A glutamate near the end of a helix sat among the leucines and tryptophans of this binding site, with nanobody side chains gathered around it. It belonged to the target, a helix-turn-helix domain-containing protein with this sequence: MSDKTEALVVSPLLDSREVAAYLKVSESTLSRWRSAGTGPPFLRLGGIARYRLDAMDRWLSELEHDHASEI

The starting nanobody had this sequence: EVQLVESGGGLVQAGGSLRLSCAASGFVENVLLDGWYRQAPGKQRVVVASIIISGRTGYANSVKGRFTISRDNAKNTVYLQMNSLKPEDTAVYYCARVYVLDDEIKFSWGQGTQVTVSS

All the structures and effects described here came from a predictive model, and real binding may differ. Residues are numbered sequentially along each chain, not by an antibody scheme.

That glutamate was the target's Glu64, and the binder met it with Leu33 from CDR1, Ser50 from CDR2, and Tyr37 and Val47 from the framework. CDR1 and CDR2 also covered the target's Leu23, Leu60 and Leu63, while CDR3 reached across to its Thr29, Arg32 and Trp33. Each variant was made by a swap in the running best, initially this starting design, and compared with it.

The first variant, Arg56Ile in CDR2, was predicted to strengthen binding greatly. The arginine had formed a salt bridge with the target's Asp57. Isoleucine rested against that same aspartate, and the binder's nearby Ile52 gained contact with the target's Ser61. Compact packing may have been worth more here than a charge pair on a long, flexible side chain. This variant became the running best.

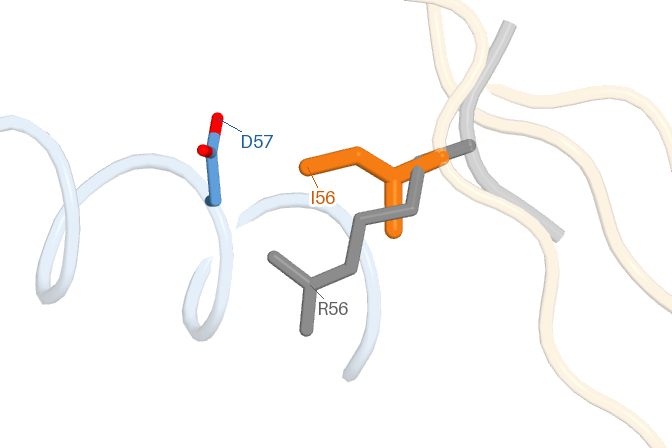
Arg56Ile beside the target's Asp57, with the old side chain in gray, the new one in orange and the target residue in blue. These views use one predicted model apiece and draw its polar contacts as dashes; the text counts only contacts that most of the models share.

Leu33Met, in CDR1, brought a large predicted loss. Leucine had touched the target's Ser61, Leu63 and Glu64, whereas methionine kept only Glu64. The binder's Ile52 and Ile53 also came away from the target's Ser61 and Leu60, respectively. Both side chains are hydrophobic, so the branched shape of leucine was probably what suited this helix.

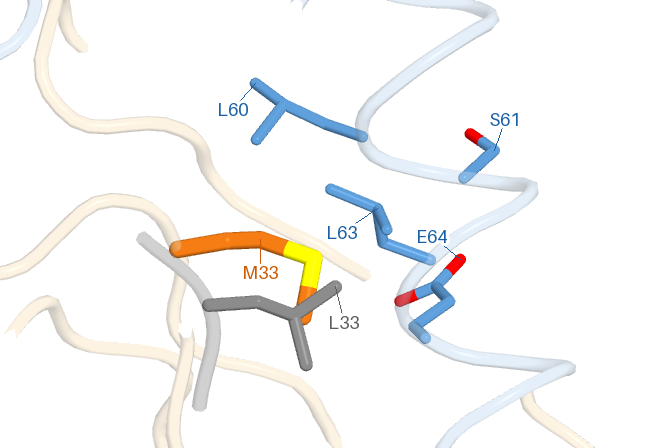
Leu33Met with the target's Leu60, Ser61, Leu63 and Glu64.

In CDR3, Ile105Tyr was computed to be unfavorable. Tyrosine kept the isoleucine's contacts with the target's Trp33 and Trp59 and added Leu63. Elsewhere, though, the binder's Tyr37 lost a hydrogen bond to the target's His67, and Ile53 left the target's Leu60. Making room for the ring may have disturbed the wider fit.

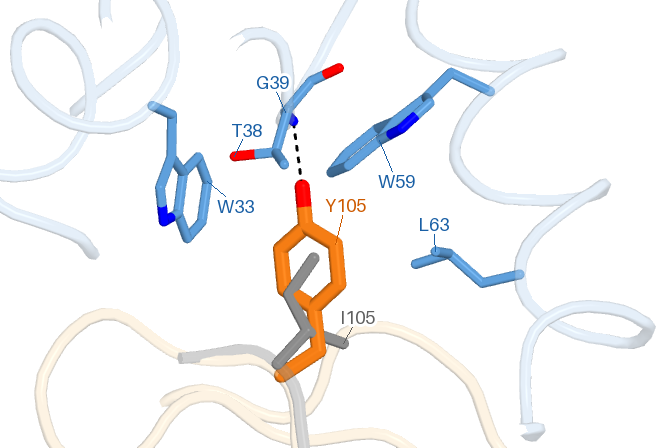
Ile105Tyr among the target's Trp33, Trp59 and Leu63.

With Ser50Arg in CDR2, predicted binding was sharply reduced. Serine had nestled against the target's Glu64 and hydrogen-bonded to it. Arginine made a salt bridge there and a hydrogen bond to the target's Ser61, and some contacts appeared elsewhere. But the binder's Tyr37 lost its hydrogen bonds to the target's His67 and Glu64 backbone, and Leu33 lost the target's Leu63. The long side chain seemed to crowd its neighbors despite its complementary charge.

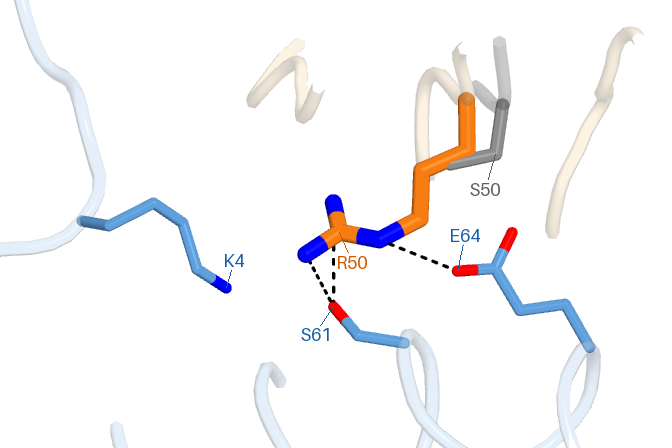
Ser50Arg near the target's Ser61 and Glu64.

Phe107Lys, in CDR3, gave a predicted gain. Phenylalanine had leaned on the target's His67, while lysine hydrogen-bonded to the backbone of His65 in the same loop. The binder's framework now engaged the target's Asp66, through a salt bridge from Arg45 and packing from Trp109. This new hold on the loop apparently outweighed the loss of contacts with His67 and of Ile53's contact with the target's Leu60. Lys107 was carried forward alongside Ile56.

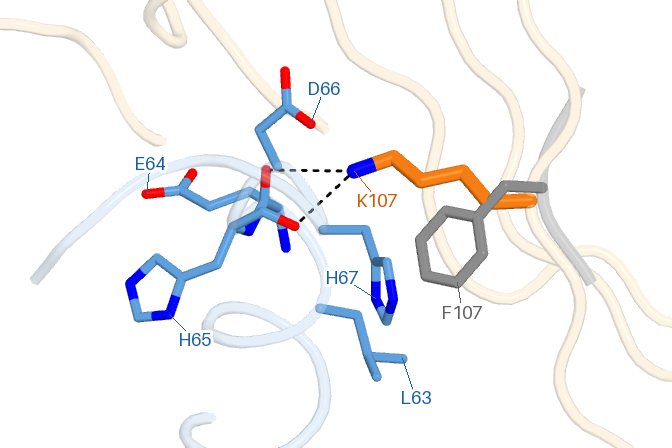
Phe107Lys along the target's stretch from Leu63 to His67.

Back in CDR2, Ser54Asp was predicted to be very harmful. Serine had both touched the target's Tyr22 and hydrogen-bonded to it, but aspartate hardly reached it. The binder's Val100 also lost the target's Val25. A charged carboxylate cannot donate a hydrogen bond as a hydroxyl can, and it is costly to remove from water, either of which could explain the result.

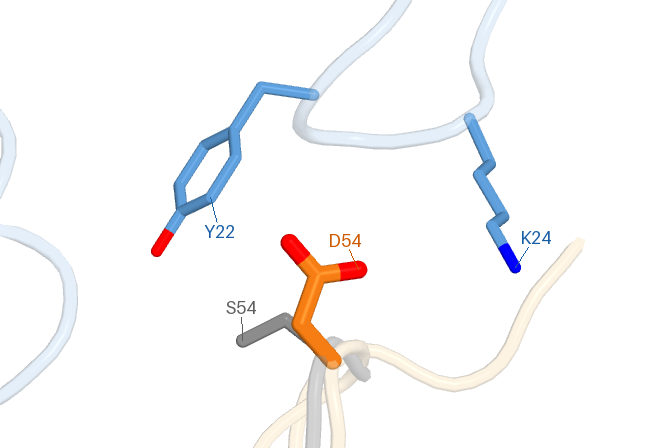
Ser54Asp near the target's Tyr22 and Lys24, with the old binder laid onto the new pose.

Leu32Pro, in CDR1, was computed to be strongly unfavorable. Leucine had lain against the target's Leu60 and Leu63, and proline only grazed them. With no other contacts changing, the likely cause was poorer cover of this hydrophobic patch, although proline could also have strained the loop.

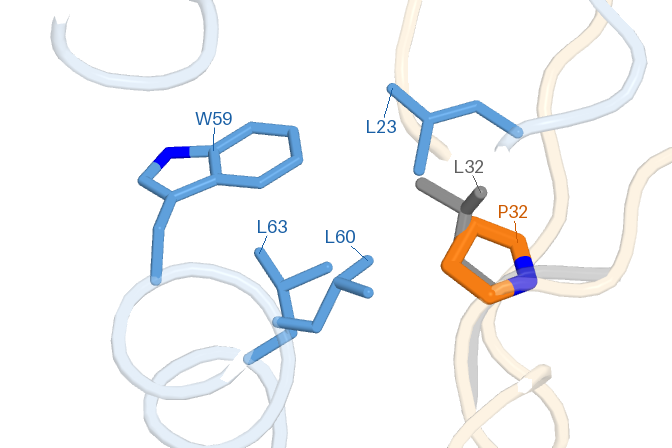
Leu32Pro facing the target's Leu23, Trp59, Leu60 and Leu63.

The CDR2 swap Ile56His was predicted to weaken binding. Histidine kept little of isoleucine's contact with the target's Asp57, and the binder's Ser54 lost its hydrogen bond to the target's Tyr22. As with arginine, a more polar side chain appeared to fit this spot less snugly than isoleucine.

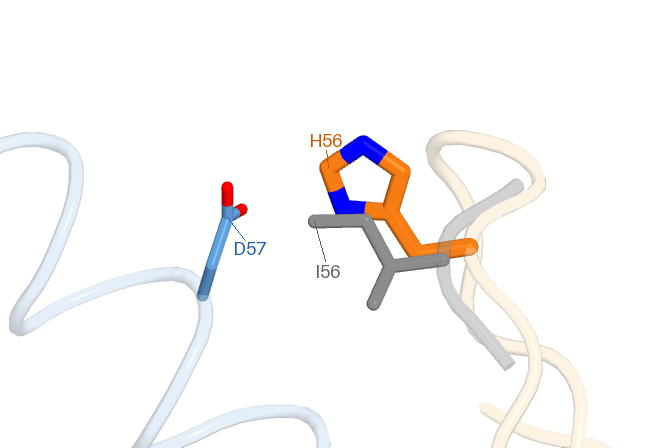
Ile56His next to the target's Asp57.

For Ser54Trp, the predicted loss was large. Tryptophan traded serine's hydrogen bond to the target's Tyr22 side chain for one to its backbone, and also reached the target's Lys24. Meanwhile the binder's Ile52 lost the target's Asp57 and Ser61, and Leu33 lost Ser61 too. Despite a new hydrogen bond from the binder's Lys107, the bulky ring may have pried these residues off the helix.

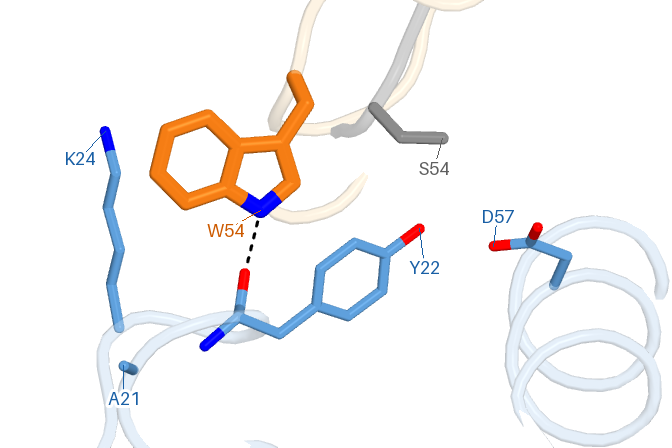
Ser54Trp with the target's Ala21, Tyr22, Lys24 and Asp57.

Ile52Arg, also in CDR2, reduced predicted binding. Isoleucine had lain across the target's Asp57, Leu60 and Ser61. Arginine kept Leu60 and formed salt bridges with Asp57 and Glu64, but the binder's Leu32 shifted from the target's Leu60 and Leu63 to Leu23. The added charge pairs presumably failed to repay the disrupted hydrophobic packing.

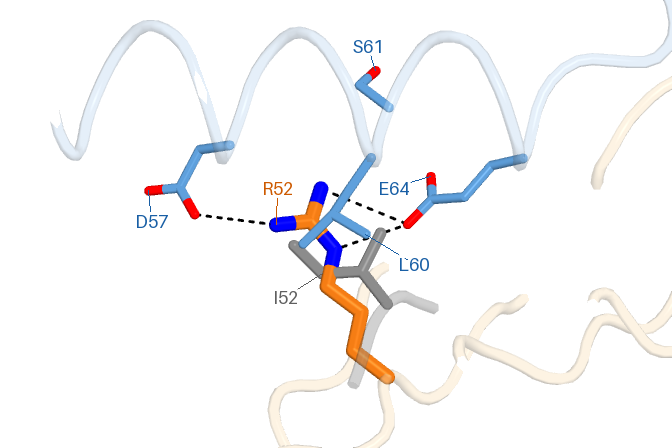
Ile52Arg beside the target's Asp57, Leu60, Ser61 and Glu64.

Ser50Asn was predicted to be harmful. Asparagine still hydrogen-bonded to the target's Glu64 but lacked serine's close packing against it, and the salt bridge from the binder's Arg45 to the target's Asp66 disappeared. Even a modestly larger polar group seemed to fit less well here.

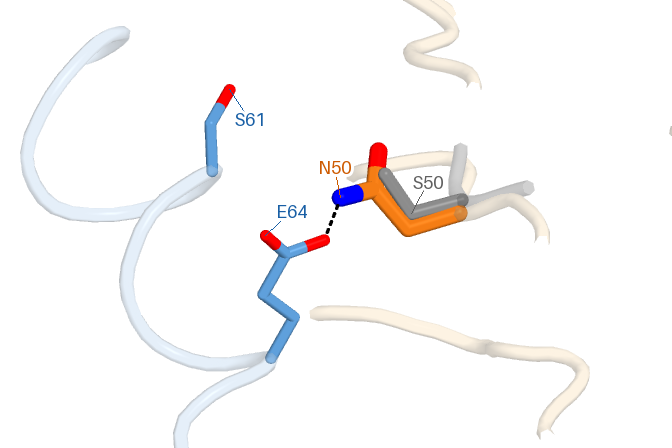
Ser50Asn with the target's Ser61 and Glu64.

In CDR3, Val100Phe led to a predicted loss. Phenylalanine touched the target's Val25 and Trp33, just as valine had, and the binder's Asp103 gained packing against the target's Arg32. These contacts did not explain the outcome.

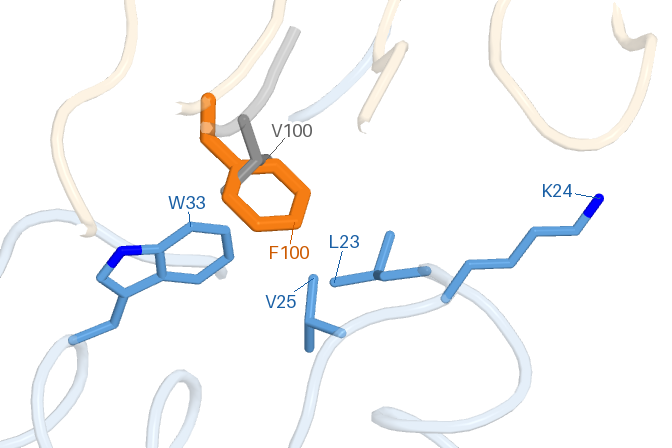
Val100Phe near the target's Leu23, Lys24, Val25 and Trp33.

With Asn30Ser in CDR1, predicted binding was improved. In the running best, asparagine had only brushed the target's Leu23 and Lys24. Serine hydrogen-bonded to the Leu23 backbone and settled against Lys24. The binder's Ile53 regained the target's Leu60, although Ile52 let go of Ser61. The shorter side chain probably placed its polar group better against the backbone, and Ser30 joined the running best.

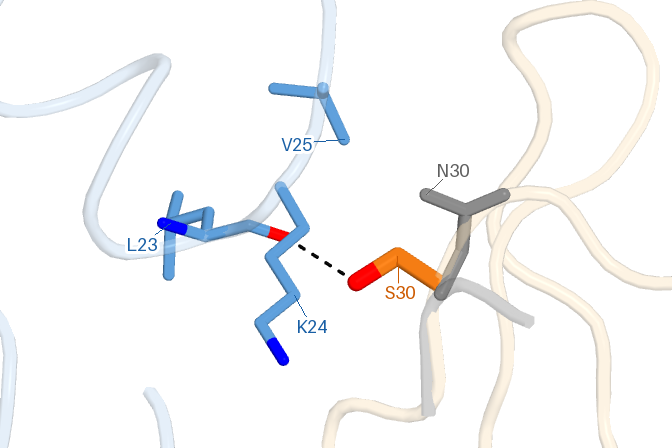
Asn30Ser beside the target's Leu23, Lys24 and Val25.

At the same position, Ser30Glu was predicted to weaken binding severely. Glutamate touched the target's Leu23 and formed a salt bridge with Lys24, but gave up serine's hydrogen bond to the backbone. The binder's Ile53 lost the target's Leu60, and the backbone of Asp103 lost its hydrogen bond to the target's Trp33. A small donor appeared to suit this position better than a charge partner for the lysine.

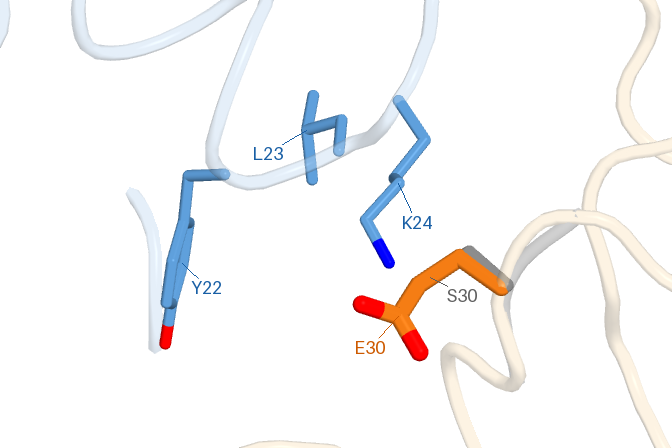
Ser30Glu with the target's Tyr22, Leu23 and Lys24, the old binder overlaid on the new pose.

Ser50Leu was computed to be highly unfavorable. Leucine could not replace serine's hydrogen bond to the target's Glu64, and the binder shifted so that the new side chain lay against the target's Leu53 and Asp57. The binder's Leu33, Tyr37 and Arg45 all lost contacts. Together with arginine and asparagine, this suggested that position 50 needed to be small, and probably polar as well.

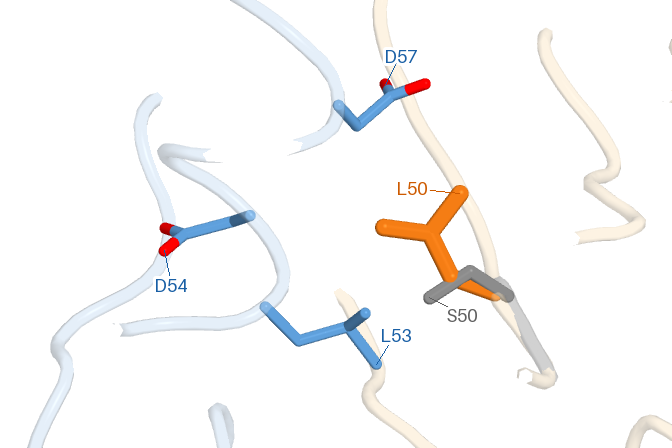
Ser50Leu near the target's Leu53, Asp54 and Asp57, with the old binder superimposed on the new pose.

Asp103Glu, in CDR3, left predicted binding essentially unchanged. Glutamate preserved the hydrogen bond to the target's Thr29, the salt bridge with Arg32 and the bond from its own backbone to Trp33, while adding packing against Arg32. Either acid seemed able to do the job, and the running best kept its aspartate.

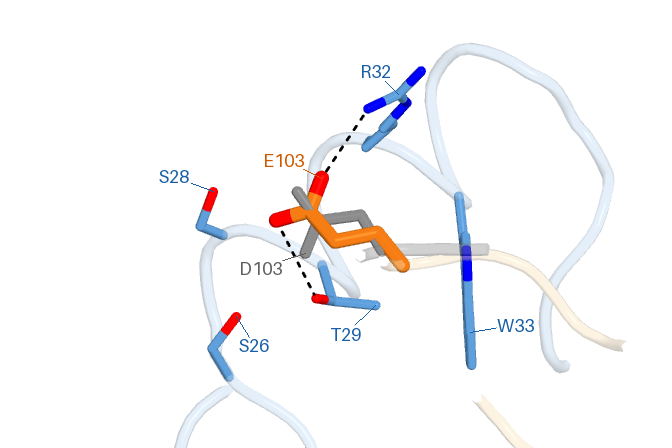
Asp103Glu among the target's Thr29, Arg32 and Trp33.

The best design overall was therefore Asn30Ser/Arg56Ile/Phe107Lys. Its predicted binding was greatly improved over the start, and its interface was modelled with confidence. Its sequence was: EVQLVESGGGLVQAGGSLRLSCAASGFVESVLLDGWYRQAPGKQRVVVASIIISGITGYANSVKGRFTISRDNAKNTVYLQMNSLKPEDTAVYYCARVYVLDDEIKKSWGQGTQVTVSS

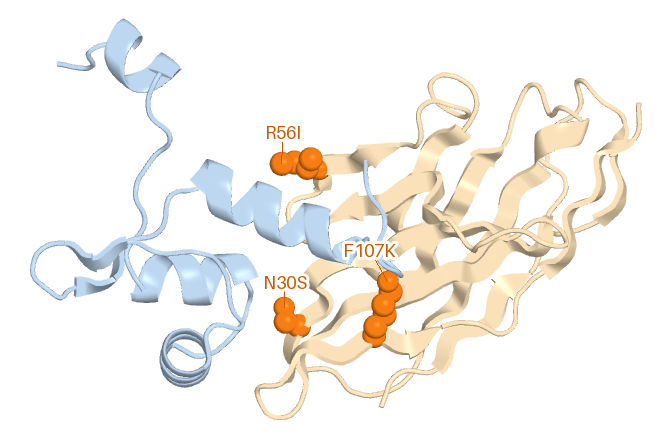
The whole final complex, with the target in pale blue, the binder in pale orange, and the binder's Ser30, Ile56 and Lys107 side chains as orange spheres.

Taken together, the predictions favored a binder with branched hydrophobic side chains along the target's helix from Asp57 to Glu64: leucine at binder positions 32 and 33, and isoleucine at 52 and 56. Around these they favored serines, at 30 for the target's Leu23 backbone, at 50 for its Glu64 and at 54 for its Tyr22. In CDR3, they preferred Val100 and Ile105 to the aromatic rings tried against the target's Trp33, accepted either acid at 103 facing its Arg32, and favored lysine at 107 beside its His65 backbone. They argued against enlarging the serines, putting proline or methionine in place of the leucines, and adding a salt bridge at the expense of close packing or a hydrogen bond to the target's backbone.